# Antibody Fv variants against a Salmonella fimbrial protein

A tryptophan on a β-strand is the most distinctive residue of this site on a *Salmonella enterica* fimbrial protein, which an antibody Fv engages across strands and loops. All structures and binding effects described here are computed, and none is an experimental finding.

Target sequence: MMRNLKYKSCFWLWLLICSGAVLPASAADLQVQVSNPRPTCEISFDGKDSLTYPIGTIARNSVMKHMPFTLRIDCKGTSAVKTALTARNVTGSLQGGDDSVMMLVEGQTVANAPMLWLEKSNNQRVKLTGLQSDAFCSRNDTSDSVPNICQLKPVTSVAPNSPTGNIAVTVLFDIFYT

Starting Fv: VH: QVQLQESGPGLVAPSQSLSITCTVSGFSLTSYSVNWVRQPPGKGLEWLGMIIEDDEKFYNSALKSRLSISKDNSKSQVFLKMNSLHTDDTARYYCAREDGSGFDYWGQGTTVTVSS VL: DIVLTQSPASLSASVGETVTITCRASGNILNHLAWYQQKQGKSPQLLVYYASNLADGVPSRFSGSGSGTQYSLKINSLQPDDFGSYYCQHSRLAPYTFGGGTKLEIK

This is the structural model for those sequences.
């Protein structure tokens, strides 16, 4: 049996579709939480109704870049608002440098778990501190006709002997009004 | 209670092959990785390779054409083989356990001398 | 392969002093760095894992720090038992590598 950390994506919604499967499904998931501290601006994630990014199967001894996702800020009114994003991990363990997180394995904090970070379009990493000084994707003129659009690329890094199981982490994104 | 012990040939001629056995106790090879490390006299540590619990193997890039690592889980043994020995392969050879938190237990090492 | 550059290669210090040893990686190792102490004629012993976690039984005068490509081992209030050789080692991805070592000697 290969110990490449291959997690088959079969979400709980998909378990109804996968009826009769003998092998347990393993999934690596990025859970996205959003916060809206001003009622005149809203943040949305790809597909608007999904707060789960399914990373899918990840292999041991690998670094994998995954498809970008989009966070979008829409503001009501014709007046321009300066907006940016902050991000922080809700689960998992933030690592030194504050730009990567050790994910949960089977819902638990474990040693040598797979690591995740988010890259901006310039390939620099997002600091996952939630601090205003670490804000990213700034736009000076967000309005009802001009959204702030931010693309992020998840990247996973998995050590050769990383534990196997269902892998997940939750990241909270907030709008920062500059 | 966790122990690792290396057993090797001591003296080996150049161009021959080296075989070293690491015998472990107090843990299962189905739960932990084992690494091989060598240290030439008066020099630093050099990682040789590893075998993880599911038999996948990784090797030092410069040496991989000459190295082979295997194990027997039922005998609690890990094996290192190195072909085409040079005098530069003279070193103390260690096996060490890894649980993802560094090499937490080491054998005492076995000295191998490659000499005519 | 990730190369670890350890400095200094040798260091002389007196009992009671504080010393710092550095380890620089040629690529980001995501805090997957360990420190080992090796006394003359003995096997290496794990001091620090994941850059900053002390292994069981290691005195609190040892501490590790760093992130990305820059890591340090600090030894406060040196004791006679602390003299020996120190190695860093990364485990982010195979192949693993060791730093070249630092020999810590009594001044």
């Amino acid at each position: 049996m290969m110990r490449n950390l291959k997690y088959k994506s079969c979400f709980w919604l998909w378990l109804l579709i996968c009826s009769g499967a003998v092998l347990p499904a393993s999934a690596a998931d990025l859970q996205v939480q959003v916060s809206n501290p001003r009622p005149t601006c809203e943040i949305s994630f790809d597909g608007k109704d999904s707060l789960t990014y399914p990373i899918g199967t990840i292999a041991r001894n690998s670094v994998m870049k995954h498809m970008p996702f989009t966070l979008r800020i829409d503001c009501k009114g014709t007046s321009a608002v300066k907006t940016a994003l902050t991000a922080r991990n809700v689960t998992g363990s933030l690592q030194g440098g504050d730009d990567s997180v050790m994910m949960l394995v089977e819902g638990q904090t474990v040693a040598n778990a797979p690591m995740l970070w988010l890259e901006k379009s310039n390939n620099q990493r997002v600091k996952l501190t939630g601090l205003q000084s670490d804000a990213f994707c700034s736009r000076n003129d967000t309005s009802d006709s001009v959204p702030n659009i931010c693309q992020l690329k998840p990247v996973t890094s998995v050590a050769p002997n990383s534990p196997t199981g269902n892998i997940a982490v939750t990241v909270l994104f907030d709008i920062f009004y500059t | 209670q966790v122990q690792l012990q290396e057993s090797g040939p001591g003296l080996v001629a150049p161009s021959q092959s080296l075989s070293i056995t690491c015998t472990v106790s107090g843990f299962s090879l189905t739960s932990y990785s084992v690494n091989w490390v060598r240290q030439p006299p008066g020099k630093g540590l050099e990682w040789l390779g590893m075998i993880i619990e599911d038999d996948e193997k990784f090797y030092n890039s410069a040496l991989k054409s000459r190295l082979s690592i295997s194990k027997d889980n039922s005998k609690s043994q890990v094996f290192l083989k190195m072909n085409s020995l040079h005098t530069d392969d003279t070193a103390r050879y260690y096996c060490a356990r890894e649980d993802g938190s560094g090499f937490d237990y080491w054998g005492q090492g076995t000295t191998v001398t490659v000499s005519s | 392969d990730i190369v670890l550059t350890q400095s200094p290669a040798s260091l002389s210090a007196s009992v009671g002093e504080t010393v710092t040893i550095t380890c620089r990686a040629s690529g980001n190792i995501l805090n997957h760095l360990a420190w080992y102490q090796q006394k003359q004629g003995k096997s290496p012993q794990l001091l620090v894992y994941y850059a900053s976690n002390l292994a069981d039984g290691v005195p609190s005068r040892f501490s590790g720090s760093g992130s990305g490509t820059q890591y340090s081992l600090k030894i406060n209030s040196l004791q006679p038992d602390d003299f020996g050789s120190y190695y860093c080692q990364h485990s982010r991805l195979a192949p693993y590598t060791f730093g070249g070592g630092t020999k810590l000697e009594i001044k």

Numbering is sequential along each chain. Antibody residues are marked VH or VL, and unmarked residues belong to the target. Each mutant is compared with the parent sequence, the best design up to that point.

## VH F58Y, S101L; VL Y50V, R92K

VH Phe58 rests against Asn61 and Pro160, and VH Ser101 grazes Ala111. VL Tyr50 contacts Met102 and hydrogen-bonds to Asn112, while VL Arg92 skims Ser157 through Pro160.

The calculation neither favors nor disfavors this mutant, so the parent sequence stays. VL Val50 loses the tyrosine's contacts, VH Tyr58 keeps the phenylalanine's, and VL Lys92 remains peripheral. Packing of VH Leu101 against Ala111 and a new hydrogen bond from the VH Gly100 backbone to Asn112 may offset the loss.

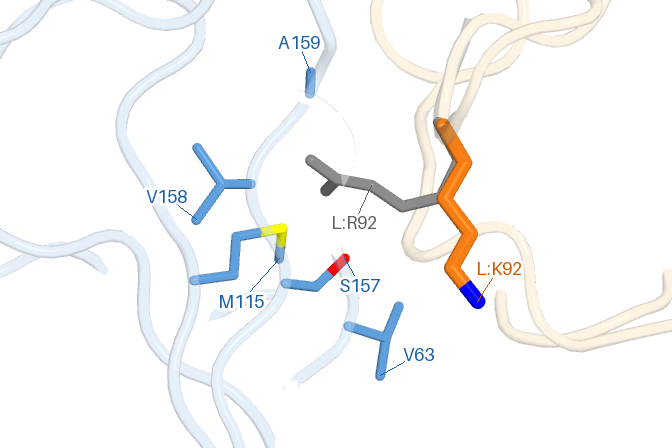
VL R92K near Val63 and Ser157 to Ala159, with the old side chain gray, the new one orange and target residues blue. Each close-up shows one of several predicted models, with close polar atoms joined by dashes; the text follows the consensus of the predictions, so the two can differ.

## VL L30I, H32K, R92Y

VL Leu30 lies against Met115 and the tryptophan, Trp117. VL His32 touches Met115, and VL Arg92 has only glancing contacts.

This mutant is favored by the calculation and becomes the parent sequence. VL Ile30 keeps both hydrophobic partners, VL Lys32 hydrogen-bonds to Asn112, VL Tyr92 meets Val63, and VL Ala94 gains contact with Pro160. An aromatic ring plausibly suits the nonpolar valine better than arginine does, although the three changes cannot be credited separately.

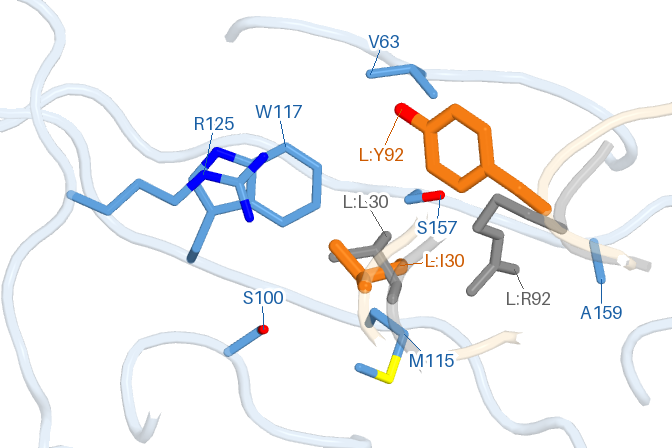
VL L30I and R92Y, with Val63, Met115, Trp117 and Ser157.

## VH S33D, S101I; VL N31T, S91D

VH Ser33 hydrogen-bonds to Asn161, and VL Asn31 sits against Gly96. VH Ser101 and VL Ser91 brush Ala111 and Ala159, respectively.

The calculation favors the combination, and all four changes are carried forward. VH Asp33 keeps the Asn161 bond and adds a salt bridge to Arg3, while the other positions keep their contacts. The carboxylate, able to accept a hydrogen bond and pair with a cation, is a plausible contributor.

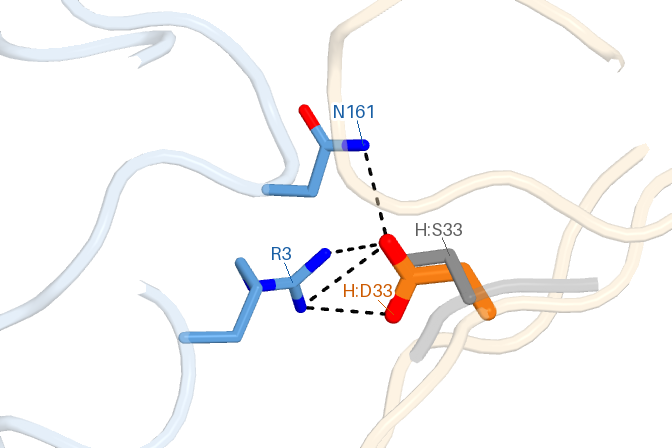
VH S33D beside Arg3 and Asn161.

## VH G100P; VL Y92I, Y96L

VH Gly100 lightly touches Asn112 and Asn161. VL Tyr92 covers Val63, and VL Tyr96 covers Pro160.

The mutant is strongly disfavored. VH Pro100 meets Ala111 and both aliphatic replacements keep their partners, but VL Ala94 loses Pro160, and VH Glu56 replaces VH Glu53 in pairing with Arg60. Proline may distort CDR-H3, and leucine may cradle Pro160 less well than an aromatic ring.

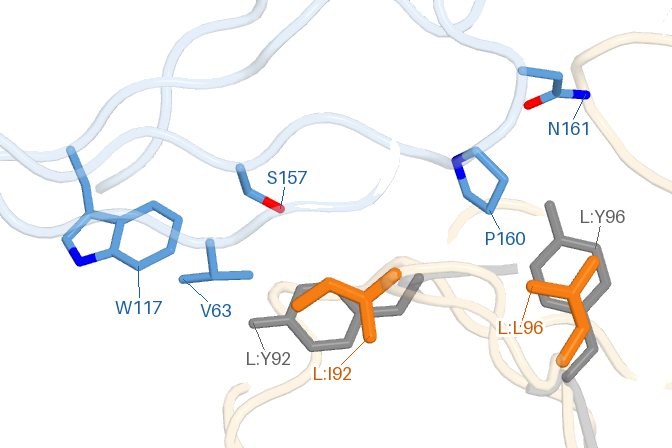
VL Y92I and Y96L, with Val63, Ser157, Pro160 and Asn161.

## VH S31Y, G100E; VL Y96M

VH Ser31 grazes Arg3, VH Gly100 borders Asn112 and Asn161, and VL Tyr96 lies against Pro160.

These changes are heavily disfavored by the calculation. VH Tyr31 reaches Met2 and Tyr7, and VH Glu100 touches Arg3. VL Met96 retains Pro160, but VL Ala94 again loses it. The new N-terminal contacts apparently cannot compensate for replacing the glycine, the tyrosine or both.

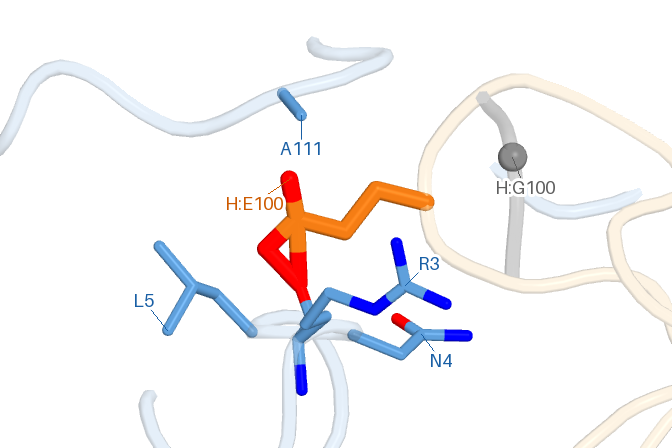
VH G100E near Arg3, Asn4, Leu5 and Ala111, with the old binder superposed on the new pose.

## VH D33N; VL Y92K, L93I, A94V

VH Asp33 engages Arg3 and Asn161, and VL Tyr92 contacts Val63. VL Leu93 spans Asn61 to Val63, while VL Ala94 touches Pro160 and hydrogen-bonds to Asn61 through its backbone.

The calculation strongly disfavors the mutant and finds no reliable binding geometry, so new contacts cannot be assigned. Adjacent β-branched residues could strain CDR-L3 at its backbone hydrogen bond, although losing the carboxylate or the ring may also matter.

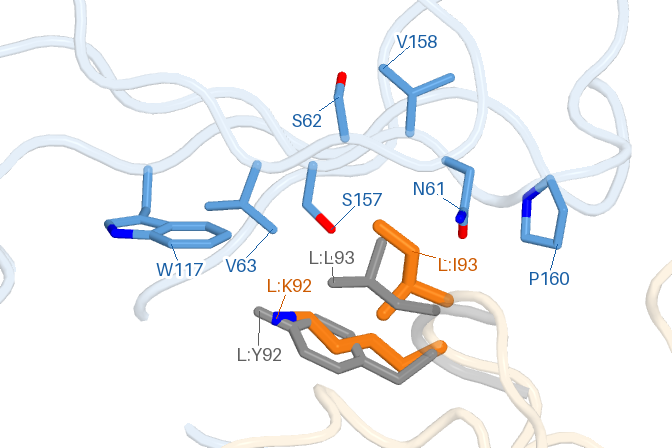
VL L93I and Y92K superposed on the parent pose, near Asn61, Ser62, Val63 and Pro160.

## VH G100S; VL T31G, Y92P, L93E

VH Gly100 sits at the edge of Asn112 and Asn161, and VL Thr31 meets Gly96. VL Tyr92 and VL Leu93 together cover the Asn61 to Val63 strand.

This set is also disfavored by a wide margin, and its placement is uncertain. Proline and glutamate remove much of the hydrophobic surface facing Val63, which is one possible cause.

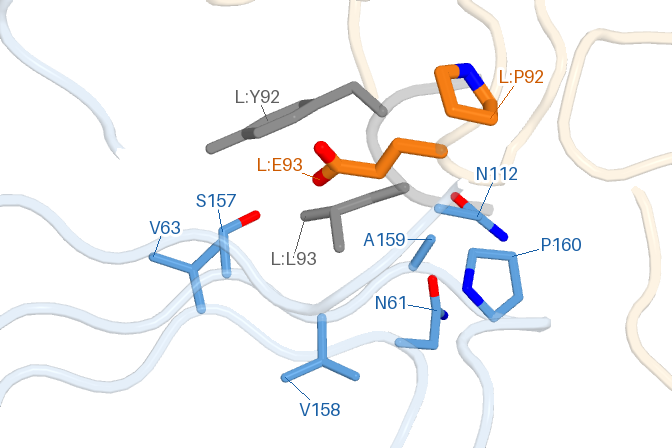
VL L93E and Y92P overlaid on the parent pose, with Asn61, Val63, Ser157 and Pro160.

## VH D54E, I101F; VL N28K

VH Asp54 forms a salt bridge with Arg60. VH Ile101 makes slight contact with Ala111, as VL Asn28 does with Arg125.

The calculation heavily disfavors these changes and yields no dependable complex. VH Phe101 might crowd the interface, or VL Lys28 might repel Arg125, but no contacts are available to test either idea.

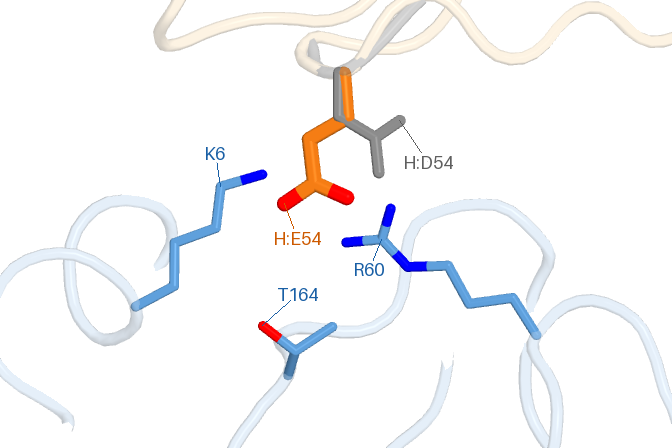
VH D54E superposed on the parent pose, near Lys6, Arg60 and Thr164.

## VH T30I, D54N; VL Y92F

VH Thr30 has no persistent partner, VH Asp54 pairs with Arg60, and VL Tyr92 rests against Val63.

The calculation is essentially indifferent, and the parent sequence is retained. VH Ile30 stays clear of the target, and neutral VH Asn54 gives up the salt bridge. VL Phe92 adds Ser157, and VL Lys32 gains Met115, so extra packing may balance the lost charge pair.

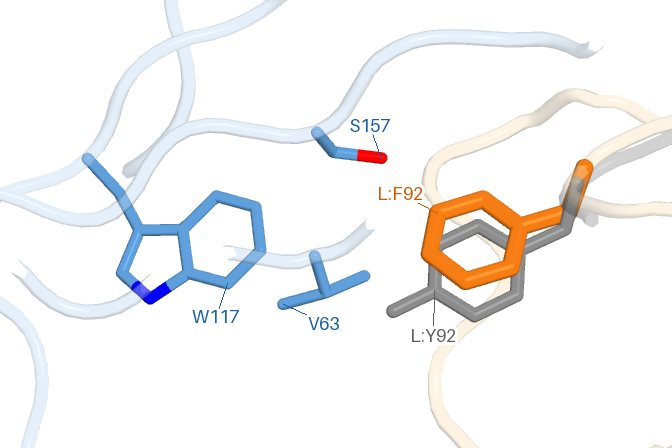
VL Y92F with Val63, Trp117 and Ser157.

## VH I52Y; VL T31P, L93F, A94V

VH Ile52 lies against Arg60 and Asn161, and VL Thr31 against Gly96. VL Leu93 and VL Ala94 meet the Asn61 strand, with the alanine also touching Pro160.

The mutant is strongly disfavored, with no well-defined pose. Three contact residues grow larger and proline constrains CDR-L1, so crowding or loop distortion is plausible.

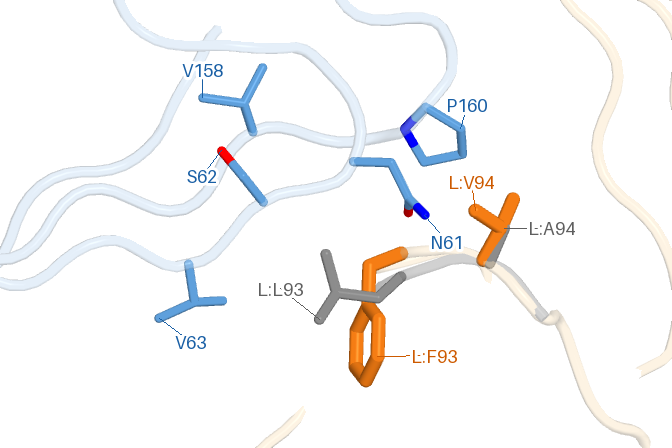
VL L93F and A94V overlaid on the parent pose, beside Asn61, Ser62, Val63 and Pro160.

## VH D33E; VL N28Q, I30K, Y50D

VH Asp33 bonds to Arg3 and Asn161, and VL Asn28 brushes Arg125. VL Ile30 contacts Met115 and Trp117, and VL Tyr50 hydrogen-bonds to the Asn112 backbone.

Here too the calculation strongly disfavors the mutant and cannot place it reliably. Charges introduced at the hydrophobic surface around Trp117 and Met102 could be costly to bury, and VH Glu33 may be too long for the Asn161 bond.

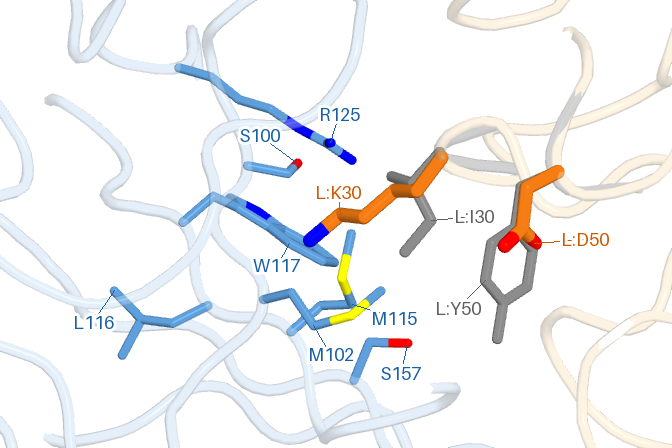
VL I30K and Y50D superposed on the parent pose, with Met102, Met115, Trp117 and Arg125.

## VH S31M; VL N28I, T31L, Y92F

VH Ser31 and VL Asn28 graze Arg3 and Arg125, respectively. VL Thr31 contacts Gly96, and VL Tyr92 contacts Val63.

This combination is disfavored. VL Leu31 adds Gln95 and VL Phe92 adds Ser157, while VH Met31 finds no lasting partner and VL Ile28 stays marginal. The contacts do not explain the decline, though the polar rim may be a poor setting for hydrophobic side chains.

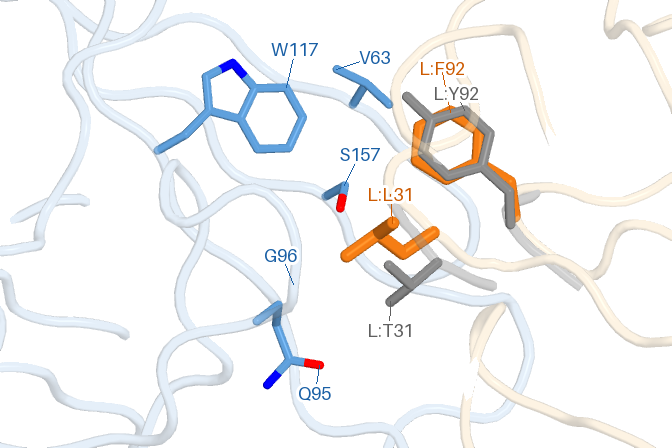
VL Y92F and T31L, with Val63, Gln95, Gly96 and Ser157.

## VH E53K, D54E; VL Y92F

VH Glu53 forms salt bridges with Arg3 and Arg60, VH Asp54 also pairs with Arg60, and VL Tyr92 meets Val63.

The calculation favors this mutant, which becomes the parent sequence. VH Lys53 makes no stable contact, but VH Glu54 maintains the Arg60 bridge. VL Phe92 adds Ser157, VL Ile30 gains Gln95 and Ser100, and VL Lys32 gains Met115, while VL Leu93 releases Val63. Broader VL packing may outweigh the lost bridges. Both VH D54E and VL Y92F also occur in disfavored mutants, so neither guarantees a gain.

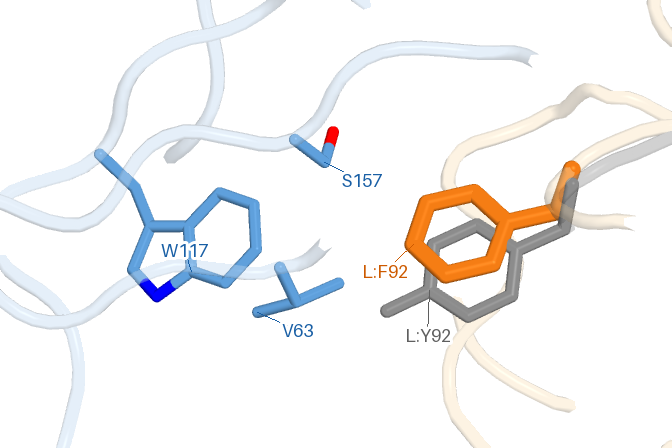
VL Y92F beside Val63, Trp117 and Ser157.

## VH D33L, E54M; VL Y50L, A94Q

VH Asp33 now bonds only to Asn161, and VH Glu54 pairs with Arg60. VL Tyr50 engages Met102 and the Asn112 backbone, and VL Ala94 engages Asn61 and Pro160.

The set is heavily disfavored, and no trustworthy complex emerges. Three side chains lose their hydrogen-bonding groups, and glutamine may not fit the alanine's space.

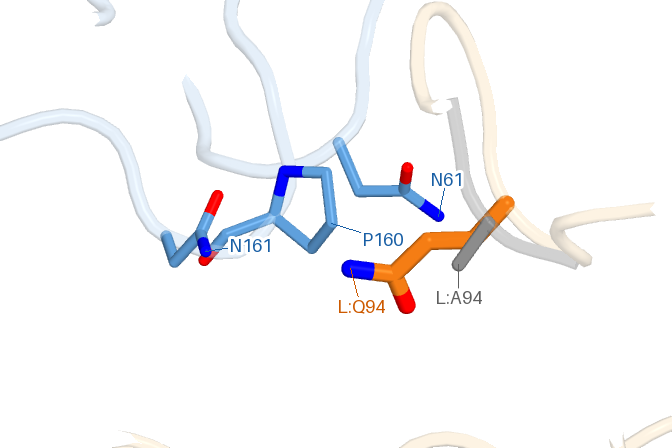
VL A94Q overlaid on the parent pose, near Asn61, Pro160 and Asn161.

## VH D33N, F58Q, E98Y; VL Y50F

VH Asp33 and VH Glu98 both hydrogen-bond to Asn161. VH Phe58 lies against Asn61 and Pro160, and VL Tyr50 contacts Met102 and Asn112.

The calculation strongly disfavors this mutant and leaves its pose unresolved. Losing both carboxylates at Asn161 and a ring beside Pro160 offers a plausible explanation.

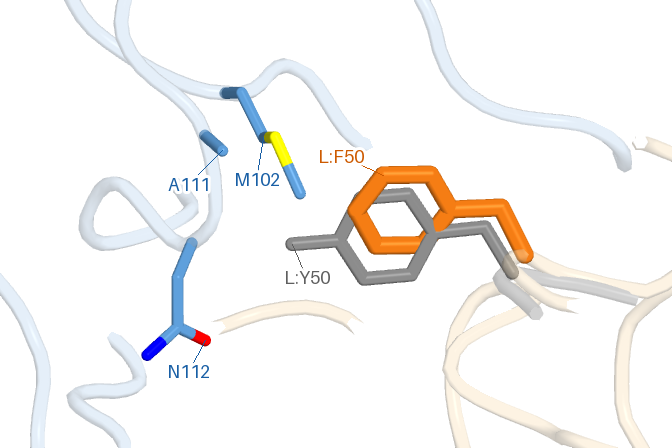
VL Y50F superposed on the parent pose, with Met102, Ala111 and Asn112.

## The resulting Fv and the site's preferences

The best design carries VH S33D, E53K, D54E and S101I with VL L30I, N31T, H32K, S91D and R92F. The calculation strongly favors it over the starting Fv and models its interface with confidence.

Final Fv: VH: QVQLQESGPGLVAPSQSLSITCTVSGFSLTSYDVNWVRQPPGKGLEWLGMIIKEDEKFYNSALKSRLSISKDNSKSQVFLKMNSLHTDDTARYYCAREDGIGFDYWGQGTTVTVSS VL: DIVLTQSPASLSASVGETVTITCRASGNIITKLAWYQQKQGKSPQLLVYYASNLADGVPSRFSGSGSGTQYSLKINSLQPDDFGSYYCQHDFLAPYTFGGGTKLEIK

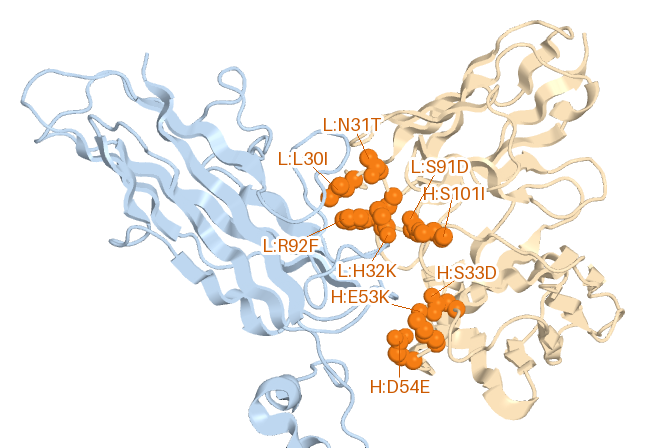
The final complex, with the target pale blue, the Fv pale orange and side chains that differ from the start as orange spheres.

Because changes were made in groups, individual preferences are inferences. The predictions favor surrounding Pro160 with VH Met50, VH Phe58, VL Tyr96 and a small VL Ala94, whose backbone bonds to Asn61. They favor carboxylates at VH 33 and 98 for Asn161, with VH Ile52 alongside and an acid at VH 54 for Arg60, although that bridge can be lost without net cost.

Met115 and Trp117 suit an aliphatic residue at VL 30, Val63 an aromatic at VL 92, and the adjoining strand VL Leu93. VL Lys32 and VL Tyr50 supply hydrogen bonds to Asn112, though one mutant tolerates valine in place of the tyrosine.

The predictions argue against enlarging VH Gly100 or VL Ala94 and against replacing VH Asp33, VL Leu93 or VL Tyr96, since every mutant doing so is strongly disfavored. They also discourage charge facing Trp117, proline in the contacting loops and added hydrophobic bulk at the polar rim.